# Predicted interface of a minibinder on an ArsR/SmtB family transcription factor

## The target surface

The binder covers a largely greasy surface, formed by helices and edged with charged and polar side chains. It belongs to an ArsR/SmtB family transcription factor from *Loigolactobacillus zhaoyuanensis*; members of this family are typically DNA-binding repressors. The sequence used may be one domain of the protein.

Target sequence: MTVTQEKLLHALNNRVRLAILEALKSGKKNVTELTDLIDAKQSNISQHLACLRGCGLIQQTRQGKYYYYEIVNTDIIHFLDEMTVVINSLNWTNEQTKVTCQSHMP

The binder is a 92-residue minibinder with an acidic N-terminal loop followed by helices.

Starting binder sequence: GDDDDDDEDDLVIQFIIALALMRAFARARPNGDSDRARFYASLLRQAFARFRRRIRRLRRRRRDGGDDDDDLERLFRALAEAFAHAMRAAAA

Predicted starting complex, target first:
Amino acid sequence: MTVTQEKLLHALNNRVRLAILEALKSGKKNVTELTDLIDAKQSNISQHLACLRGCGLIQQTRQGKYYYYEIVNTDIIHFLDEMTVVINSLNWTNEQTKVTCQSHMP
Amino acid sequence: GDDDDDDEDDLVIQFIIALALMRAFARARPNGDSDRARFYASLLRQAFARFRRRIRRLRRRRRDGGDDDDDLERLFRALAEAFAHAMRAAAA
């Protein structure tokens, strides 16, 4: 449990990993779909997906030739929503649903 | 040895995580959800420890970007005081 908690804090403390998790809130996605949504190179997204899997936040499933990723449980989604509330309260903008950490990170 | 991707951690992201944990902790307590409250409290203590290590490292280096770091340290200290107050109220 303690190791998992430290892995959770590690996983959340990166703008690309937060963007990946935010994109997965709406359902499973493959790497191509994530690359279309996230301003990062595909190789970087793949590395962060491996980190998120190793930390236990997402799971991988195979469908045909493609691997899809999804958040493993709703508690993670609920906490991402809490982070969104914080971001919005600090930013005071109308982009509340998309401002997890991208608008702060250049 | 934290010179990989973690060295690019934004101090503001660390603060956002801590504030979100504090908000989640505060919401779980009145609802009687003691398991979630314990989970968030444990994470919050670890987040404070992580932030304190980061600040100590920055102070040893002493760079002229310190005004933003001083503001974040002040905000983080206020959050830690709010958490300690909330823990005392829960124990009563």

On the target, L8, L9, L12, L18, F79, M83, V85, V86, I87 and L90 supply most of the hydrophobic area. Q5, E6, H10, N13, N14, R15, R17, D75 and E82 add polar groups and charge. In the starting model, binder helix 1 laid I13, I16, I17, L19, A20 and L21 over the hydrophobic area, and R27 paired with target E82. Helix 2 contributed L43, which packed on Q5, L8 and L9, while S42 and Q46 hydrogen-bonded to Q5. D9, in the loop, hydrogen-bonded to N13.

Structures and outcomes alike were computed, not measured; each statement about binding is a prediction resting on a modeled interface. Each variant was compared with the parent sequence, the best design up to that point, and its mutations were kept only if it was predicted to be better.

## The acidic loop and its polar partners

In this model, D9→E with D71→Q appeared to leave the binder better at binding the target, and both mutations were carried forward. D9 had hydrogen-bonded to target N13; E9 packed against N13 instead. Glutamate's extra length may have helped it do so. Residue 71, in helix 3, had no steady target contact before or after, while binder R23 gained packing on V85. The two mutations were not separated.

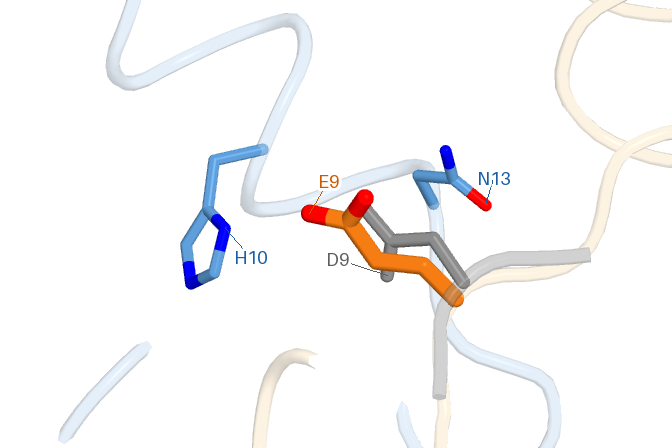
Close-up of D9→E near target residues H10 and N13, with the old side chain in gray, the new one in orange and the target's residues in blue. Only one of the repeated predictions is pictured each time, with dashes for its possible hydrogen bonds; only those that persist from model to model count as bonds in the text.

Affinity annotation (D10→S, R36→N, Q46→K): a large predicted decline from the parent sequence. The backbone of D10 had hydrogen-bonded to target N13, but S10 made only slight contact there. In helix 2, N36 lost the salt bridge that R36 had formed with D75. K46 exchanged a hydrogen bond to Q5, and packing on Q5 and L9, for a salt bridge with E6. The new charge pair probably did not repay the combined losses.

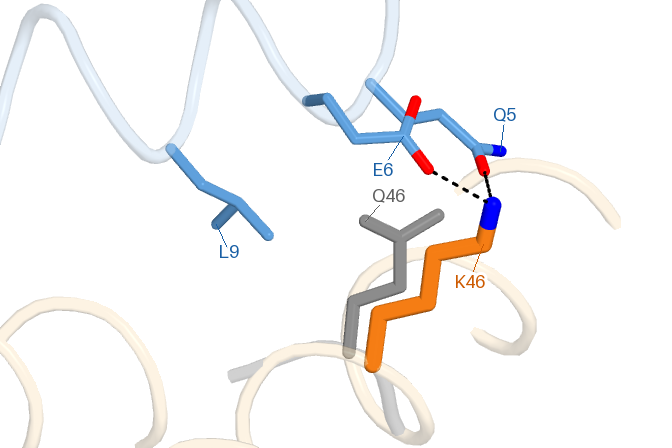
Close-up of Q46→K with target residues Q5, E6 and L9.

The binder was changed by D10→N and A78→Q. What followed for predicted binding was impairment. The backbone hydrogen bond from position 10 to N13 was again lost, and neighboring E9 no longer packed on N13. Asparagine is close to aspartate in size but carries no charge, which may have weakened the loop's hold on this polar corner. Position 78 had no steady contact with either residue.

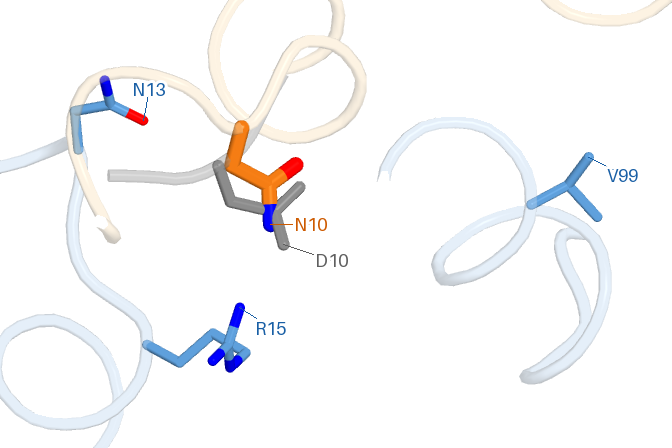
Close-up of D10→N with target residues N13, R15 and V99.

## Helix 1 over the hydrophobic surface, helix 2 beside Q5 and E6

With L21→R and R50→Y, the binder was expected to bind far less tightly. L21 had packed on target F79 and R50 on L9. The variant could not be placed reliably, so its new contacts cannot be read. A plausible contributor is the positive charge that L21→R would bring to a hydrophobic contact, although R50→Y changed at the same time.

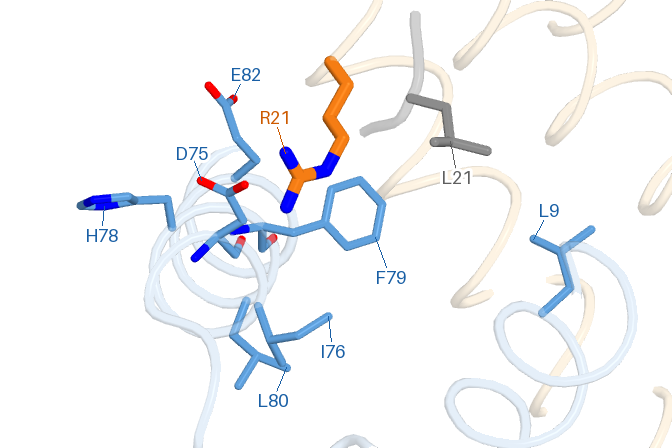
Close-up of L21→R, with the variant laid onto the earlier design's pose, near target residues L9, D75, I76, H78, F79, L80 and E82.

Predicted affinity after I16→V, I17→L and Q46→L stood below that of the parent sequence. V16 kept its contact with I87, lost M83 and gained V86 and W92. L17 kept L12, N13 and M83 and added F79. L46 still packed on Q5 and L9, and reached E6, but the hydrogen bonds to Q5 from positions 46 and 42 both disappeared. Leucine's nonpolar side chain cannot replace the one from Q46, which may explain part of the decline.

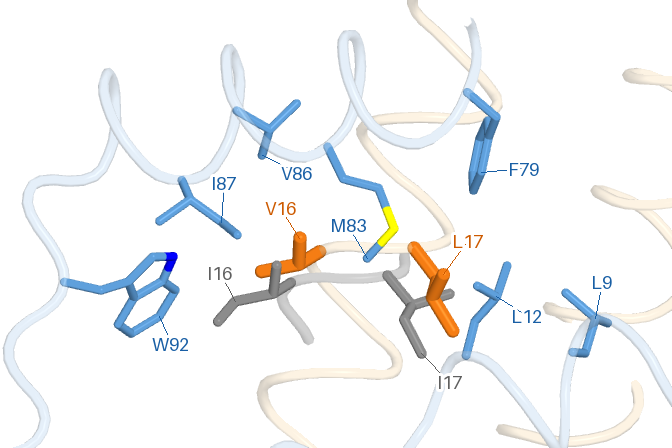
Close-up of I16→V and I17→L with target residues L9, L12, F79, M83, V86, I87 and W92.

In this model, V12→I with Q46→T appeared to leave the binder better at binding the target, and both mutations joined the parent sequence. V12 had made no steady contact, whereas the larger I12 packed on target W92. T46 kept the hydrogen bond to Q5 and the packing on Q5 and L9, and added E6. Threonine probably suits this spot by being both compact and polar, but the credit is shared with V12→I.

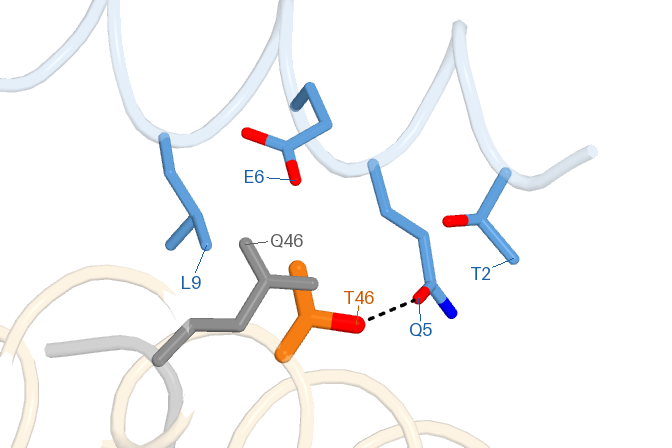
Close-up of Q46→T with target residues T2, Q5, E6 and L9.

Affinity annotation (F15→L, A24→L): no predicted departure from the parent sequence, which therefore stayed as it was. F15 had only grazed target W92, and L15 made no steady contact. L24 kept A24's packing on E82 and extended it to F79. I13 also gained L18, and I16 gained M83. The contacts do not show why these additions brought no predicted benefit.

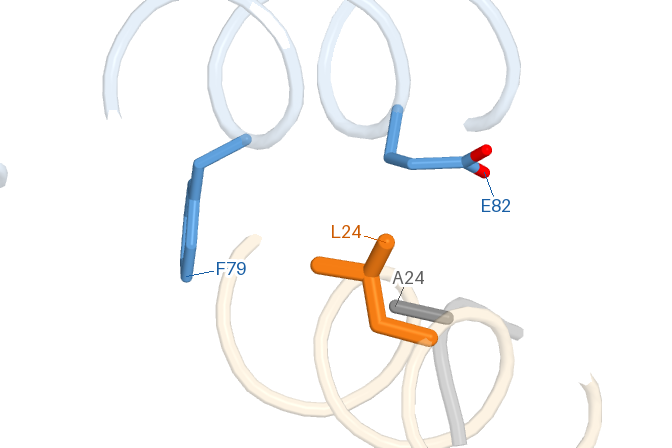
Close-up of A24→L with target residues F79 and E82.

The binder was changed by L21→I and T46→L. What followed for predicted binding was impairment. I21 still packed on F79, and L46 still packed on Q5, E6 and L9, but the hydrogen bond from T46 to Q5 was gone. New packing by I13 on R15 and L18, and by I16 on M83, did not compensate. The lost polar contact is a likely factor, as leucine has no polar group in its side chain.

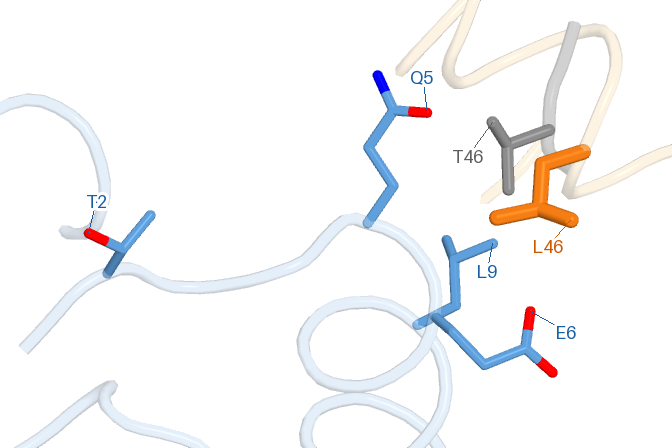
Close-up of T46→L with target residues T2, Q5, E6 and L9.

With R50→Q and Q71→D, the binder was expected to bind less tightly. R50 had packed on target E6 and L9 and formed a salt bridge with E6; Q50 kept only L9. Binder R53 lost its own salt bridge with E6. Glutamine is polar but uncharged, so it cannot pair with E6 as arginine does, which probably mattered here. Residue 71 again made no steady contact.

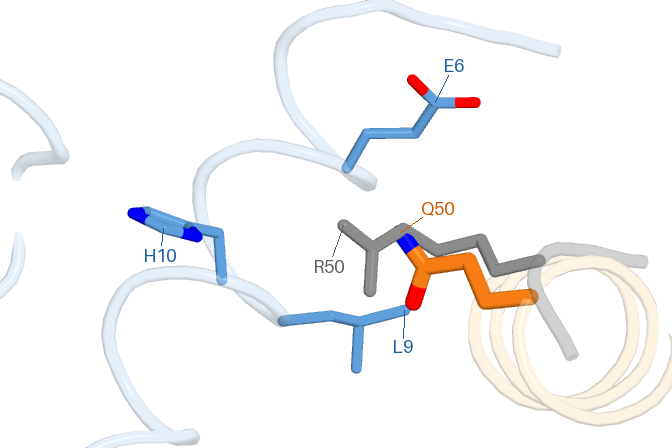
Close-up of R50→Q with target residues E6, L9 and H10.

## Side-chain shape and polarity across the central contacts

Predicted affinity after E9→L, F15→W and L43→F stood far below that of the parent sequence. E9 had hydrogen-bonded to H10 and packed on H10 and N13, F15 had grazed W92, and L43 had packed on Q5, L8 and L9. No dependable placement emerged for the variant. Replacing an acid with a greasy side chain beside polar residues may have hurt, but so may the two bulkier aromatic rings.

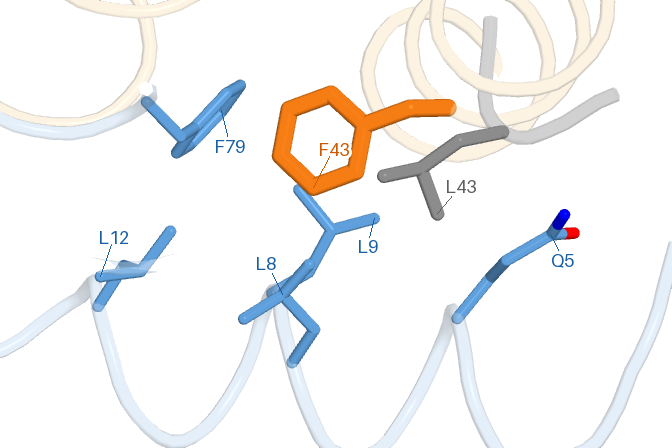
Close-up of L43→F with target residues Q5, L8, L9, L12 and F79.

In this model, I16→L with L21→M appeared to leave the binder much worse at binding the target. I16 had packed on I87 and W92, and L21 on F79. The variant's position at the interface was too uncertain for its contacts to be interpreted. All four side chains are hydrophobic, so a change in polarity is an unlikely cause; a dependence on side-chain shape is possible.

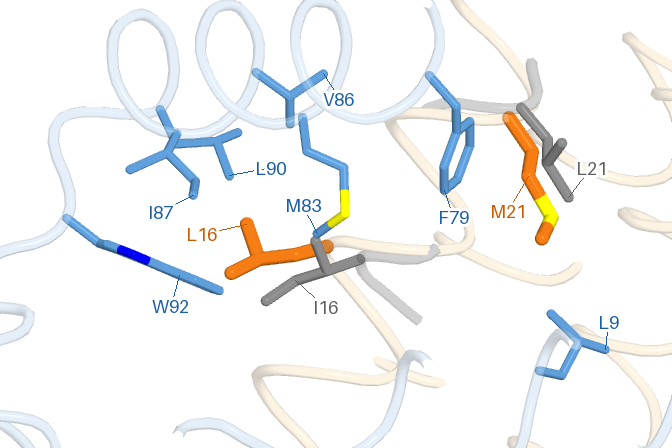
Close-up of I16→L and L21→M with target residues L9, F79, M83, V86, I87, L90 and W92.

Affinity annotation (E9→D, I13→T, L21→E): a large predicted decline from the parent sequence. E9 had hydrogen-bonded to H10 and packed on H10 and N13, I13 had packed on N13, and L21 on F79. The replacements could not be positioned with confidence. Together they shortened an acid, made a hydrophobic residue more polar and introduced a negative charge at the F79 contact. The last is a likely source of harm, though not an isolated one.

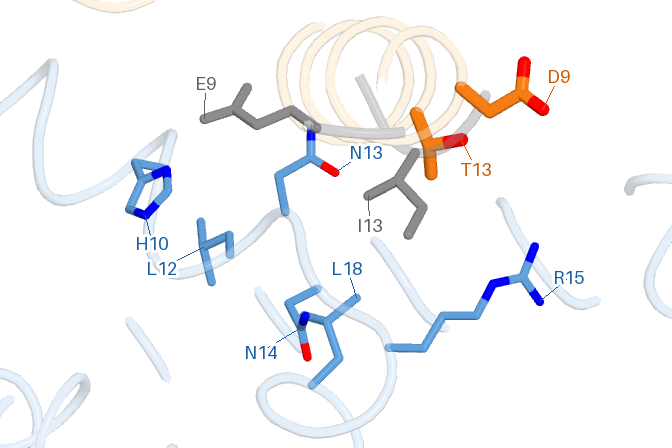
Close-up of E9→D and I13→T, with the variant laid onto the earlier design's pose, near target residues H10, L12, N13, N14, R15 and L18.

The binder was changed by L21→F and D68→E. What followed for predicted binding was severe impairment. F21 nevertheless kept F79 and added L9, and binder A47 also gained packing on L9. Position 68, in a loop, had no steady contact before or after. The larger aromatic ring may fit less well than leucine, but the contacts themselves do not reveal the cost.

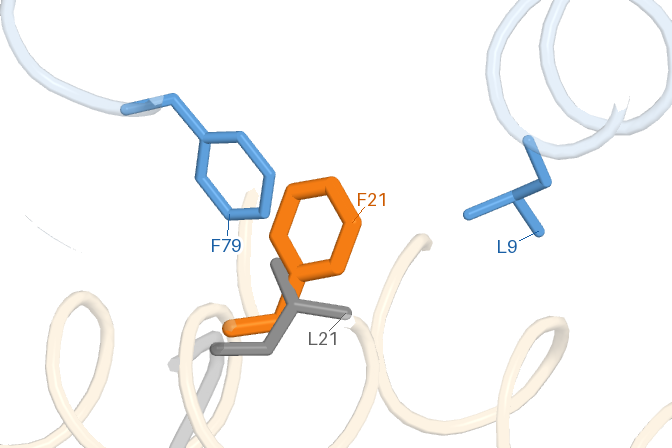
Close-up of L21→F with target residues L9 and F79.

## The loop again, and positions away from the contacts

With D10→S and A24→L, the binder was expected to bind less tightly. S10 still hydrogen-bonded to N13, and L24 packed on F79 as well as E82. The binder also shifted, giving E9 a salt bridge and packing with target R15, and I13 packing on R15. Loss of D10's negative charge near R15 may have counted against the variant, but the contacts alone do not explain the result.

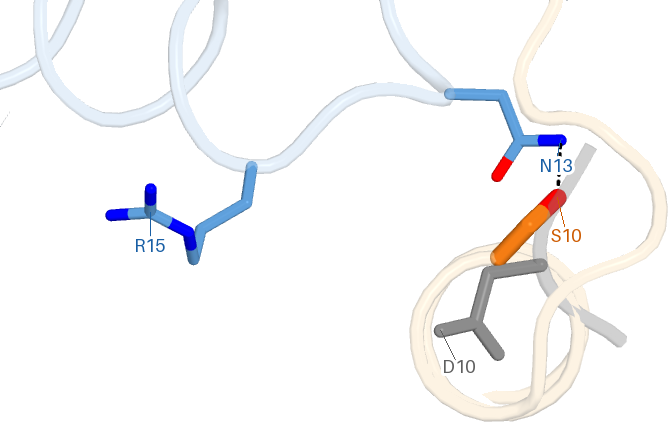
Close-up of D10→S with target residues N13 and R15.

Predicted affinity after D5→E, G65→A and Q71→D stood above that of the parent sequence, and all three mutations were carried forward. The last restored the starting residue at position 71. D5 had only brushed H10, and none of the three new residues made steady target contact. Elsewhere, I13 gained L18, F15 gained L90 and I16 gained M83. Any benefit was therefore probably indirect, and it cannot be assigned to one mutation.

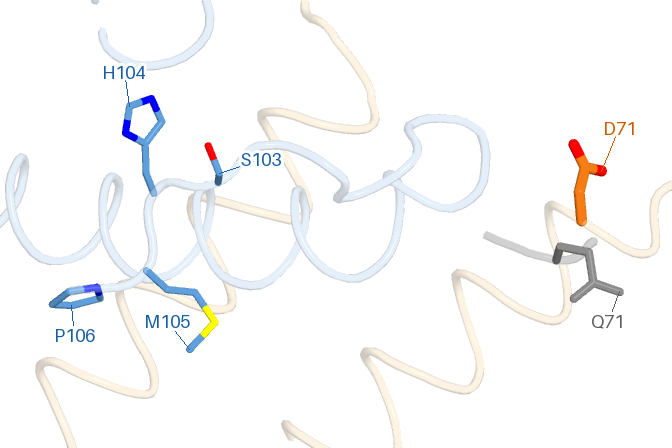
Close-up of Q71→D with target residues S103, H104, M105 and P106.

In this model, E8→L with R54→H appeared to leave the binder much worse at binding the target. E8 had touched N13 only lightly, and R54 had no steady contact. As the binder shifted, E9 gave up its contacts with H10 and N13 for a salt bridge and packing with R15, while I13 reached N14. Removing an acidic charge from the loop may have contributed.

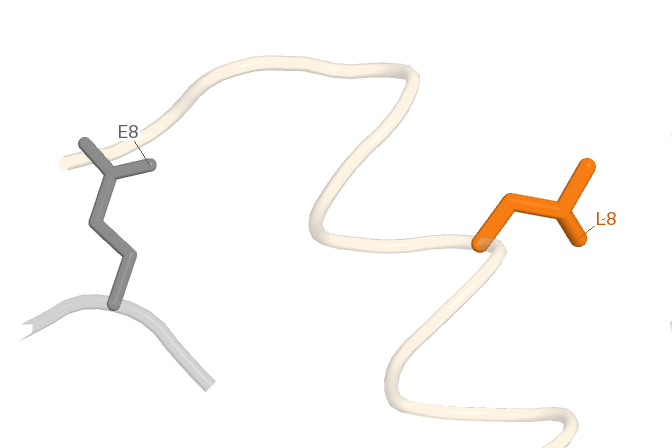
Close-up of E8→L, with the old binder laid onto the new pose and no target residue close enough to be drawn.

Affinity annotation (S34→R, D71→Q): a large predicted decline from the parent sequence. Neither position had a steady target contact before or after, and the one recorded difference was a gain, I13 packing on N14. The contacts offer no explanation.

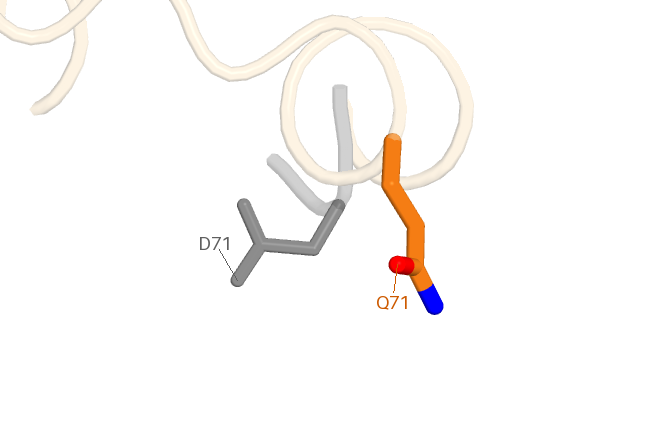
Close-up of D71→Q, with the old binder laid onto the new pose and no target residue close enough to be drawn.

The binder was changed by Q14→A, R50→Q and D71→Q. What followed for predicted binding was severe impairment. Q50 kept L9 but lost E6, including the salt bridge. Position 14 barely met N13 with either residue, and position 71 met nothing steadily. The binder also shifted, and E9 exchanged H10 and N13 for R15. Loss of the charge at position 50 is a reasonable partial explanation.

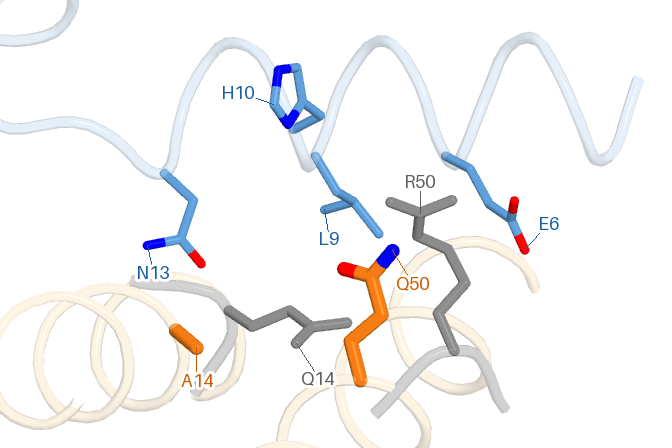
Close-up of Q14→A and R50→Q with target residues E6, L9, H10 and N13.

## The best predicted design

The best design was the variant that introduced D5→E, G65→A and Q71→D. Relative to the start it carries D5→E, D9→E, V12→I, Q46→T and G65→A, and it was predicted to bind far better.

Final binder sequence: GDDDEDDEEDLIIQFIIALALMRAFARARPNGDSDRARFYASLLRTAFARFRRRIRRLRRRRRDAGDDDDDLERLFRALAEAFAHAMRAAAA

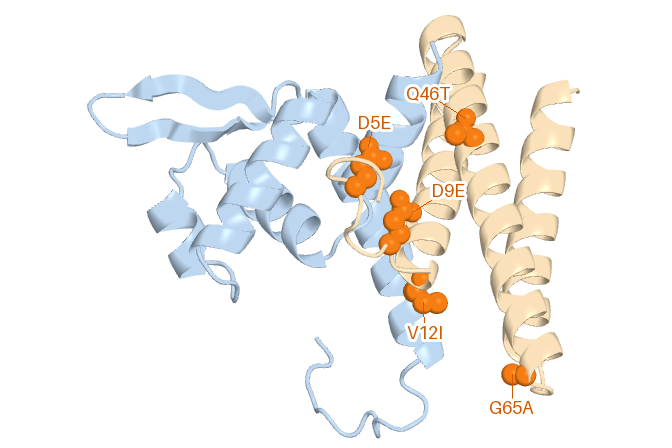
The whole final complex, with the target in pale blue, the binder in pale orange and the side chains that differ from the start as orange spheres.

## What this target wants from a binder

The predictions favor a hydrophobic helix 1. I13, I16, I17, L19, A20 and L21 cover the surface from L12 and L18 to F79, M83, V86 and I87. Leucine is the best-supported choice at 21: arginine, glutamate, isoleucine, methionine and phenylalanine all appeared in weaker variants, though always with other mutations. Isoleucine is similarly favored at 16 over valine and leucine. Extra packing was not a reliable guide to predicted gain.

Helix 2 needs a mixture. L43 supplies packing on L8 and L9, a compact polar threonine at 46 serves Q5, and a positively charged arginine at 50 pairs with E6. Both variants with glutamine at 50 declined, as did both with leucine at 46.

In the loop, the predictions favor acids: E9 beside H10 and N13, and D10 beside N13 and R15. Every variant that replaced D10 was predicted to be weaker, again in combination. What to avoid is charge against F79, loss of the positive charge facing E6, and loss of acids from the loop. Position 71 remains unresolved, since both of its residues appeared in better and worse variants.